Mutating a nanobody against an HTH domain protein

A tryptophan sits on a strand of the target, an HTH domain protein, in a site that also offers valines, a lysine and a loop aspartate. Our binder is a nanobody, numbered sequentially along its chain. Structures and binding effects here all come from computational prediction, not from the bench.

Target: MGSPGRKPTVADEDILAVFRQASDPVLTTQEVSNELEIGHRGTFDRLKKLVEMDDLSMKKVGDTGAVWWYPAALRNKYQS

Starting binder: EVQLVESGGGLVQAGGSLRLSCVASGITLDLNPMAWYRQPPGNERDWVATIIDDMPFIADSVKGRFTVSRDNAKNTLYLQMNSLEPEDTATYYCWDYGGQIWGQGTLVTVSS

Co-folded model of the target and the binder:
């Protein structure tokens, strides 16, 4: 109701929540895309931006493209 | 062609230790994140441990008892399992995130 006439978008917090809730610590672009209802390319662009902001980490892998993980969430699980 | 072959499973008494190996062929492990999963009898596969660029991540249920490591010269992923409990009984699988490839599995049975 308070949103300024802009269509709902997936917030960065919604993306990071996918990683916090996943049983698997490492997700492909498609796995993240499936949880967010954003297309593969849109998801990739959002994930890359989060990597540039030091919120996520990524590694390019073989023929499947890229995998991503959320170090802060993993540190919390690993340390707690 | 890419193959992952797990070994090192077997029957062990509670409190014991095993080291599982996963030998890769057709890929170079140091380029790919790798994981261990396990499937208890009659249940779904559960994540156990992941290694990314020699950084290990371990599931809470086995933290402090299991460690994951990799020997890139041998193209081999390891899972060291200590203080084994009957609840650790499962088929253990090696997983290549990049190739989306499972190994055949190696059975670990922990008797009380």
């Amino acid at each position: 109701m308070g949103s300024p006439g802009r269509k709902p978008t997936v917030a960065d917090e919604d993306i990071l929540a996918v990683f916090r809730q996943a049983s698997d610590p490492v997700l492909t672009t498609q796995e993240v895309s499936n949880e967010l209802e954003i297309g593969h390319r849109g998801t990739f662009d959002r994930l890359k931006k989060l990597v540039e902001m030091d919120d996520l980490s990524m590694k390019k892998v073989g023929d499947t493209g890229a995998v991503w993980w959320y170090p802060a969430a993993l540190r919390n699980k690993y340390q707690s | 062609e890419v193959q992952l072959v797990e070994s090192g499973g077997g029957l062990v008494q509670a409190g014991g230790s095993l080291r599982l190996s996963c030998v890769a062929s057709g890929i170079t492990l140091d380029l790919n994140p790798m994981a261990w999963y396990r499937q208890p009898p009659g249940n779904e596969r559960d994540w156990v441990a992941t290694i990314i660029d020699d950084m290990p991540f371990i599931a809470d249920s086995v933290k402090g008892r299991f460690t994951v490591s990799r020997d890139n010269a041998k193209n081999t992923l390891y899972l060291q399992m200590n203080s084994l409990e009957p609840e650790d009984t499962a088929t253990y699988y090696c997983w290549d995130y990049g190739g989306q490839i499972w190994g055949q599995g190696t059975l670990v049975t922990v008797s009380s």

Initially, binder Pro33 in CDR1 rests against target Val61 and Val67. In CDR2, Ile52 meets target Val26 and Trp69, Asp53 pairs with target Lys59, and Phe57 touches target Leu74. Tyr97 in CDR3 lies against target Asp24 and Val26. Each variant is built on, and compared with, the best design so far.

1. Q: Would you keep or drop a variant with phenylalanine in place of Ile52 and isoleucine in place of Tyr97? A: Drop it; predicted binding suffers. Both original side chains touch target Val26, and with both replaced the model cannot place the binder reliably. We cannot tell which mutation is responsible.

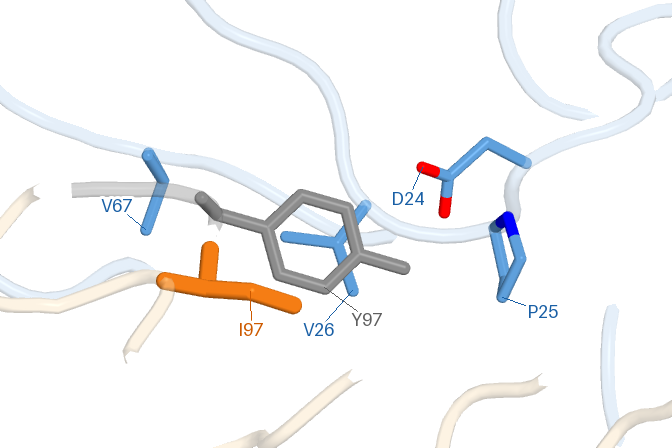
Isoleucine in place of Tyr97 near target Asp24, Pro25, Val26 and Val67, with the old side chain gray, the new one orange and target residues blue. Throughout, dashed lines are the polar contacts of just the one model drawn; only those that persist from model to model count as bonds in the text.

2. Q: Do asparagine in place of Pro33 and glutamine in place of Phe57 leave binding unchanged? A: No, predicted binding goes down. Nonpolar contacts with target Val61, Val67 and Leu74 give way to an uncertain pose. Polar amides may suit these greasy surfaces poorly, though neither is tested alone.

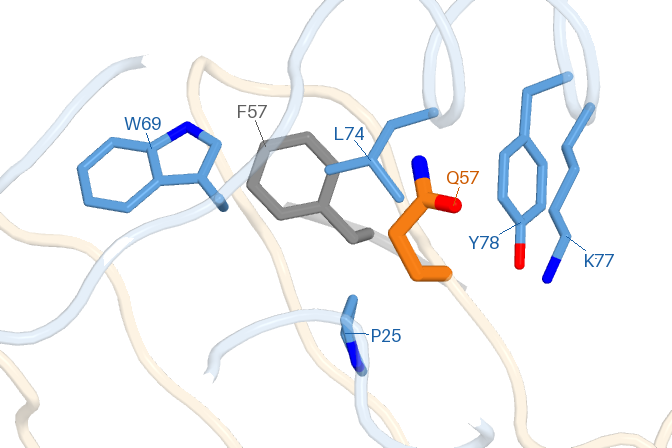
Glutamine in place of Phe57, with target Pro25, Leu74 and Tyr78.

3. Q: Do histidine in place of Asn32 and isoleucine in place of Pro33 leave affinity intact? A: Yes, modelled affinity is about the same. Position 32 moves from grazing target Val61 and Gly62 to meeting Lys59. Ile33 exchanges target Val61 and Val67 for Val26, Lys59 and Trp69, apparently an even trade overall. Neither mutation is kept.

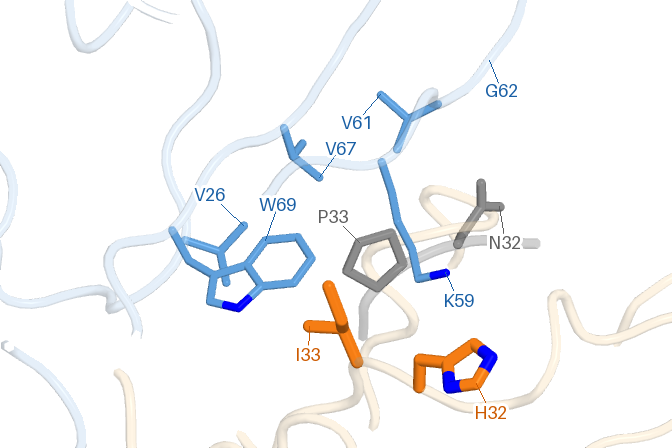
Histidine in place of Asn32 and isoleucine in place of Pro33, with target Val26, Lys59, Val61 and Trp69.

4. Q: With asparagine in place of Asp30 and valine in place of Ile58, is the binder likely to gain or lose affinity? A: Likely neither; predicted affinity holds. CDR1 position 30 gives up a faint contact with target Lys59, while CDR2 position 58 still only brushes target Tyr78. The pose shifts, and framework Lys63 stops leaning on that tyrosine. We keep the starting design.

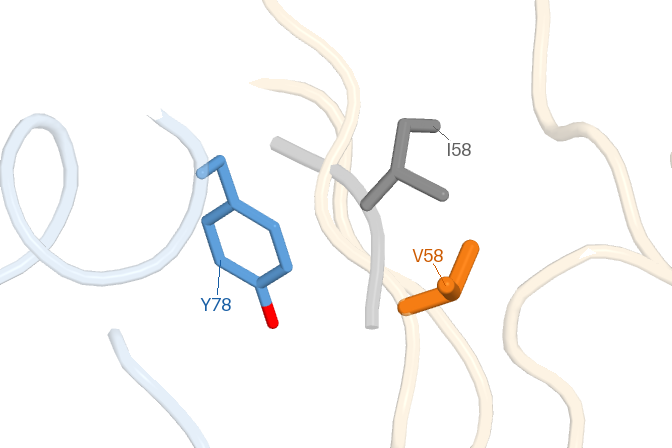
Valine in place of Ile58, beside target Tyr78.

5. Q: What happens to affinity with valine in place of Pro33 and asparagine in place of Gly99? A: Predicted affinity rises, and both mutations carry forward. Val33 keeps target Val67 and exchanges Val61 for Lys59, whose long carbon chain can suit a nonpolar neighbor. CDR3 position 99 loses its slight touch on target Thr64, and binder Lys63 no longer rests on target Tyr78. Valine looks the likelier contributor, but the pair is not separated.

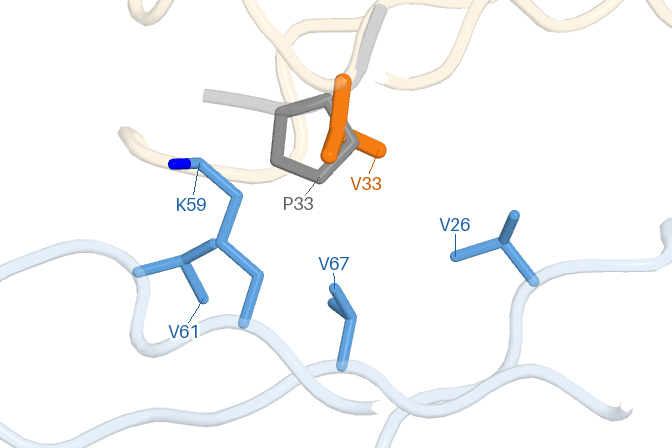
Valine in place of Pro33, with target Val26, Lys59, Val61 and Val67.

6. Q: Is leucine in place of Ile52, with aspartate in place of Gly98, an upgrade? A: No, it is a sideways move in predicted binding, and is not kept. Leucine covers target Val26 and Trp69 as its isomer does. In CDR3, Asp98 turns glancing contacts into packing against target Val61 and a backbone hydrogen bond with Gly62. Binder Leu31 gains a backbone hydrogen bond to target Lys59, and Tyr97 trades target Val26 for Thr28.

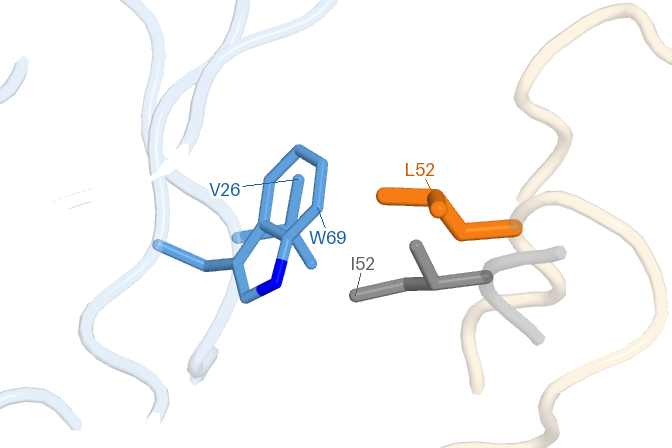
Leucine in place of Ile52, with target Val26 and Trp69.

7. Q: Would you keep or drop tyrosine in place of Asp30 together with alanine in place of Ile52? A: Drop it; computed binding suffers. Tyr30 meets target Gly62 rather than skimming Lys59. Ala52 retains target Trp69 but loses Val26, and binder Val33 parts from target Lys59. A methyl group may be too small for this nonpolar patch.

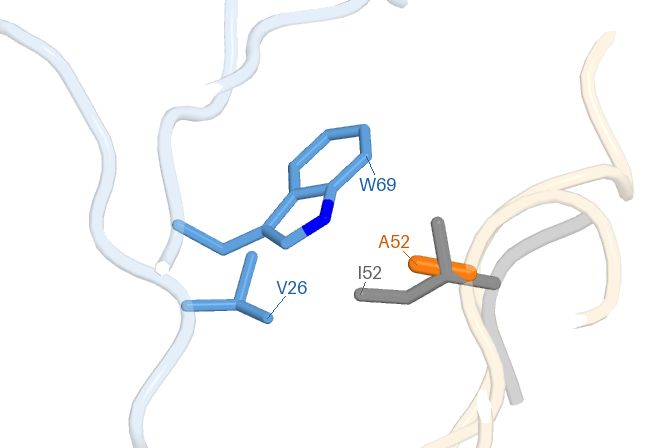
Alanine in place of Ile52, with target Val26 and Trp69.

8. Q: Does leucine in place of Tyr97 leave binding unchanged? A: No, predicted binding goes down. Tyrosine hydrogen-bonds to target Asp24 and touches Val26 and Val67; leucine retains only Val26. Binder Trp47 and Lys63 gain target Tyr78, while Trp47 loses target Ser23 and Phe57 loses target Pro25. The substitution is costly here, but the contacts do not single out a cause.

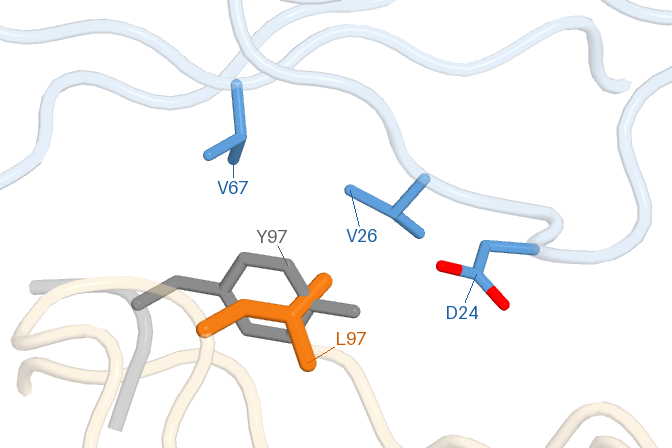
Leucine in place of Tyr97, with target Asp24, Val26 and Val67.

9. Q: Do isoleucine in place of Val33 and asparagine in place of Tyr97 leave affinity intact? A: No, predicted affinity drops sharply. The old residues span target Asp24, Val26, Lys59 and Val67; the new pair yields no trustworthy pose. Ile33 is tolerated in variant 3, which casts suspicion on Asn97 or the combination.

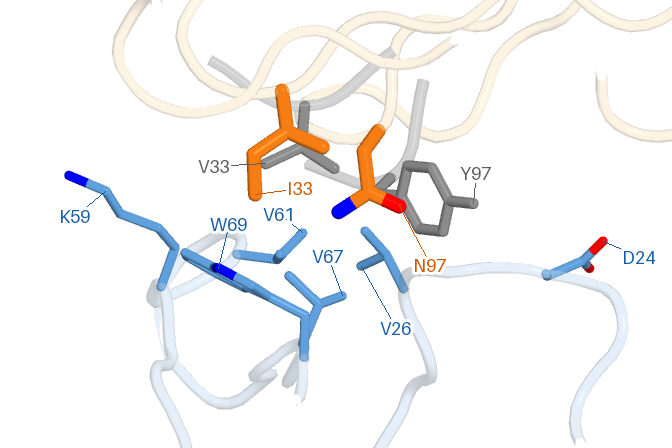
Isoleucine in place of Val33 and asparagine in place of Tyr97, with target Asp24, Val26, Lys59 and Val67.

10. Q: Is a gain or a loss likely from glutamine in place of Asp30 and arginine in place of Asp53? A: A large loss is predicted. Asp30 only grazes target Lys59, and Asp53 now has no steady partner, yet the variant cannot be placed with confidence. Removing acids and adding a positive charge near that lysine may be unfavorable, although the contacts do not show it.

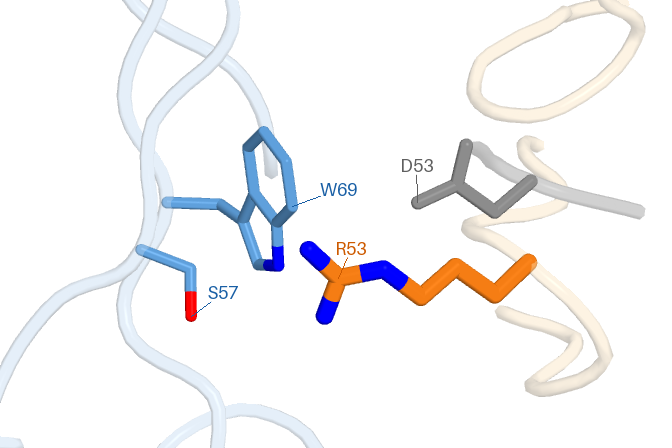
Arginine in place of Asp53, with target Ser57 and Trp69.

11. Q: What happens to affinity with tyrosine in place of Asp30 and valine in place of Ile58? A: Modelled affinity holds steady, and the pair is set aside. Tyr30 leaves target Lys59 to lie against Gly62 and Asp63, hydrogen-bonding to the latter. Position 58, previously unengaged, makes a backbone hydrogen bond to target Tyr78. Since Tyr30 is tolerated here, Ala52 becomes the stronger suspect in variant 7.

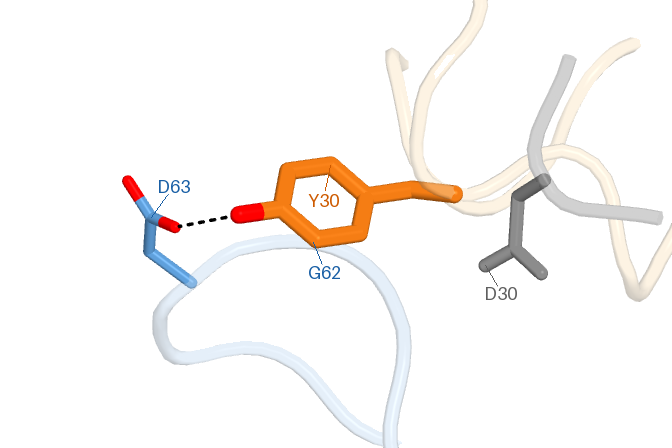
Tyrosine in place of Asp30 beside target Gly62 and Asp63, with the old binder laid onto the new pose.

12. Q: Is tyrosine in place of Phe57 an upgrade? A: No, predicted binding moves sideways, so phenylalanine stays. The hydroxyl-bearing ring keeps target Leu74 but exchanges Pro25 and Tyr78 for Gln79. As the pose shifts, binder Thr50 and Trp47 pick up those abandoned target residues, which may offset the loss.

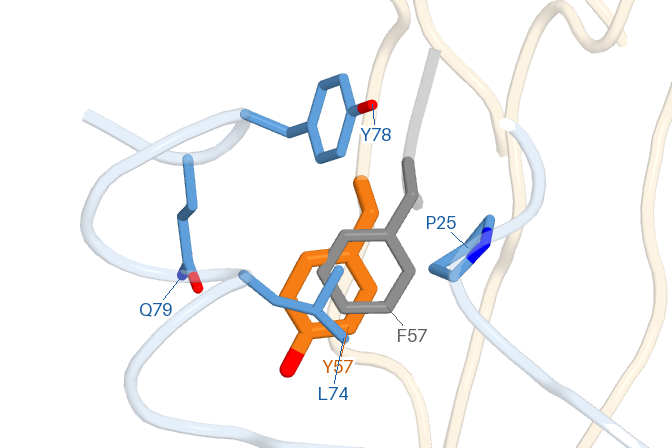
Tyrosine in place of Phe57, with target Pro25, Leu74, Tyr78 and Gln79.

13. Q: Would you keep or drop leucine in place of Phe57 with proline in place of Gly98? A: Keep both; predicted binding improves. Leucine preserves contact with target Pro25, Leu74 and Tyr78, so no ring is needed there. Pro98 meets target Lys59, where glycine only skirts Val61 and Gly62, and binder Tyr97 settles against target Asp24. Proline may also stiffen CDR3, but the credit belongs to the pair.

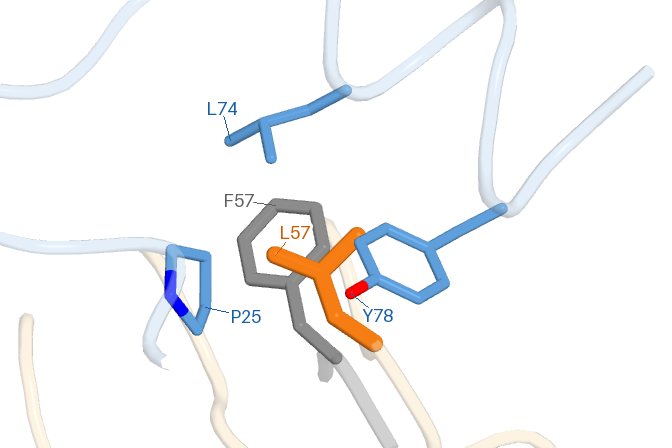
Leucine in place of Phe57, with target Pro25, Leu74 and Tyr78.

14. Q: Do valine in place of Ile52 and threonine in place of Pro56 leave binding unchanged? A: No, computed binding goes up, and both carry forward. Val52 holds target Val26 and Trp69 and adds Lys59. In CDR2, a faint touch on target Gln79 becomes packing and hydrogen bonding, including backbone to backbone. Threonine's hydroxyl and backbone NH, both absent in proline, plausibly help. Binder Trp47, Thr50 and Asp53 also gain contacts.

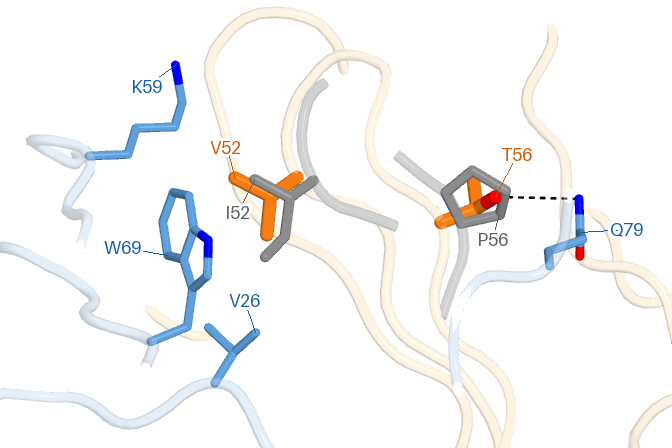
Valine in place of Ile52 and threonine in place of Pro56, with target Val26, Lys59, Trp69 and Gln79 and the old binder laid onto the new pose.

15. Q: Do glutamate in place of Asp54 and leucine in place of Met55 leave affinity intact? A: No, predicted affinity drops. Neither acid at CDR2 position 54 has a steady partner. Leu55 leaves target Trp69 and Tyr78 for Leu74 and Arg75, the pose shifts, and framework Tyr37 and Trp47 lose their packing against target Asp24. Flexible methionine may fit those aromatic rings better than branched leucine.

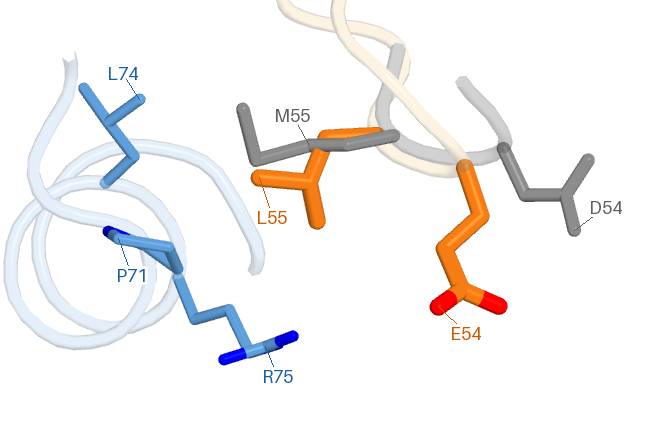
Glutamate in place of Asp54 and leucine in place of Met55, with target Pro71, Leu74 and Arg75 and the old binder laid onto the new pose.

16. Q: Is threonine in place of Tyr97 likely to gain or lose affinity? A: A gain is predicted, and we keep it. Threonine surrenders the hydrogen bond to target Asp24 and only brushes Val26, Thr28 and Val67, while binder Gln100 gains a hydrogen bond to target Glu31. Perhaps it lets CDR3 settle differently. Smaller size alone cannot explain this, given the earlier replacements here, though those sit in different backgrounds.

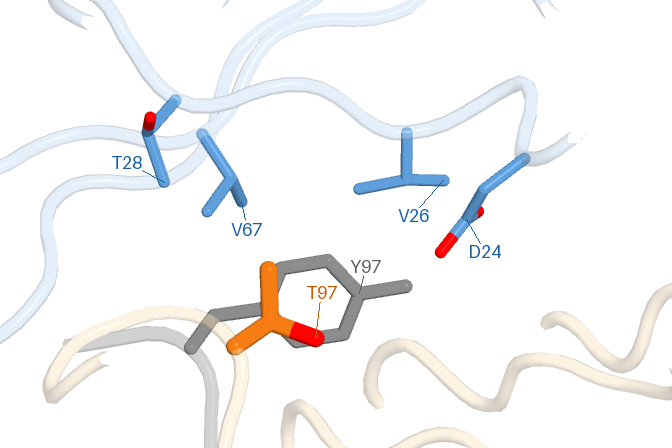
Threonine in place of Tyr97, with target Asp24, Val26, Thr28 and Val67.

17. Q: What happens to affinity with phenylalanine in place of Leu57 and leucine in place of Trp95? A: Modelled affinity falls. Phe57 keeps target Pro25 and Leu74 but trades Lys77 and Tyr78 for Val26. CDR3 position 95 loses its light touch on target Glu31, and binder Thr56 loses its backbone pairing with target Gln79. The ring may disturb its neighbors, or Trp95 may support the loop.

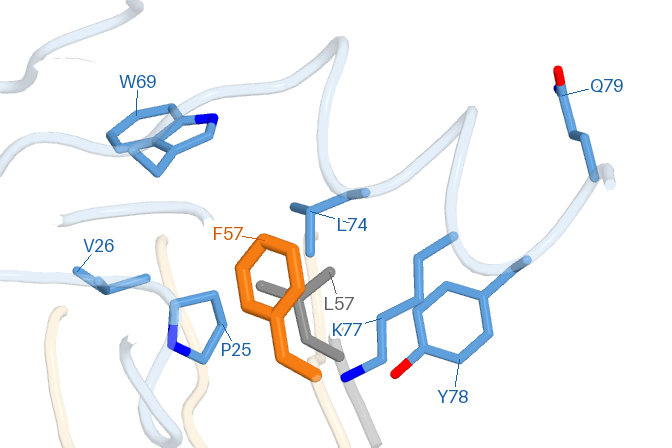
Phenylalanine in place of Leu57, with target Pro25, Val26, Leu74, Lys77 and Tyr78.

18. Q: Is arginine in place of Thr50 an upgrade? A: No, it is a large predicted downgrade. CDR2's Thr50 hydrogen-bonds to target Asp24 and touches Val26; arginine forms a salt bridge with Asp24 and adds a hydrogen bond to the Val26 backbone. However, binder Trp47, Thr56 and Lys63 lose hydrogen bonds to target Asp24, Gln79 and Tyr78, respectively. The long side chain probably disrupts more than it supplies.

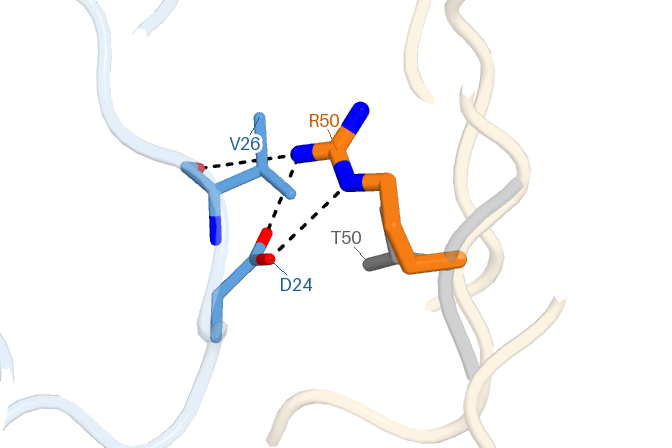
Arginine in place of Thr50, with target Asp24 and Val26.

The best design overall is variant 16, carrying Val33, Val52, Thr56, Leu57, Thr97, Pro98 and Asn99. It is predicted to bind far better than the start, with a confidently modelled interface.

Final binder: EVQLVESGGGLVQAGGSLRLSCVASGITLDLNVMAWYRQPPGNERDWVATIVDDMTLIADSVKGRFTVSRDNAKNTLYLQMNSLEPEDTATYYCWDTPNQIWGQGTLVTVSS

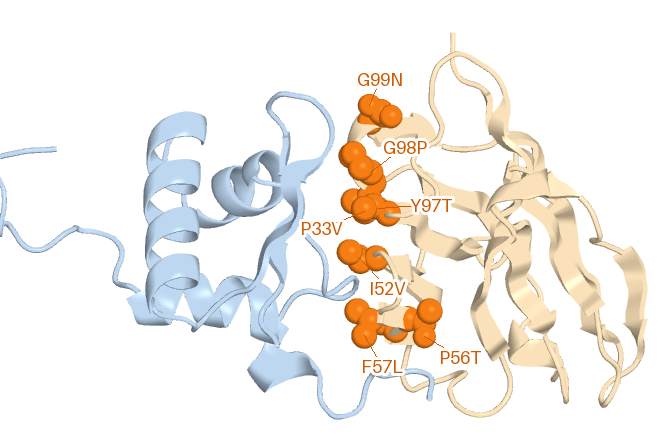
The whole final complex, with the target pale blue, the binder pale orange and the side chains that differ from the start as orange spheres.

What does this target want? The predictions favor compact nonpolar side chains at binder positions 33 and 52, covering target Val26, Lys59, Val67 and Trp69, with Asp53 pairing with that lysine. They favor Met55 against target Trp69 and Tyr78, and Leu57 among target Pro25, Leu74, Lys77 and Tyr78. Target Asp24 takes hydrogen bonds from binder Tyr37, Trp47 and Thr50, while the target's tail, Asn76 to Gln79, engages binder Thr56, Ile58, Asp60 and Lys63. In CDR3, the favored design has threonine at 97, proline at 98 and Gln100 reaching target Glu31.

The predictions argue against arginine at 50 and leucine at 97. Less certainly, because they come from paired mutations, they discourage alanine or phenylalanine at 52, arginine at 53, leucine at 55, isoleucine or asparagine at 97, and polar amides at 33 and 57. Throughout, they favor judging a side chain by its effect on the whole interface as well as by its own contacts.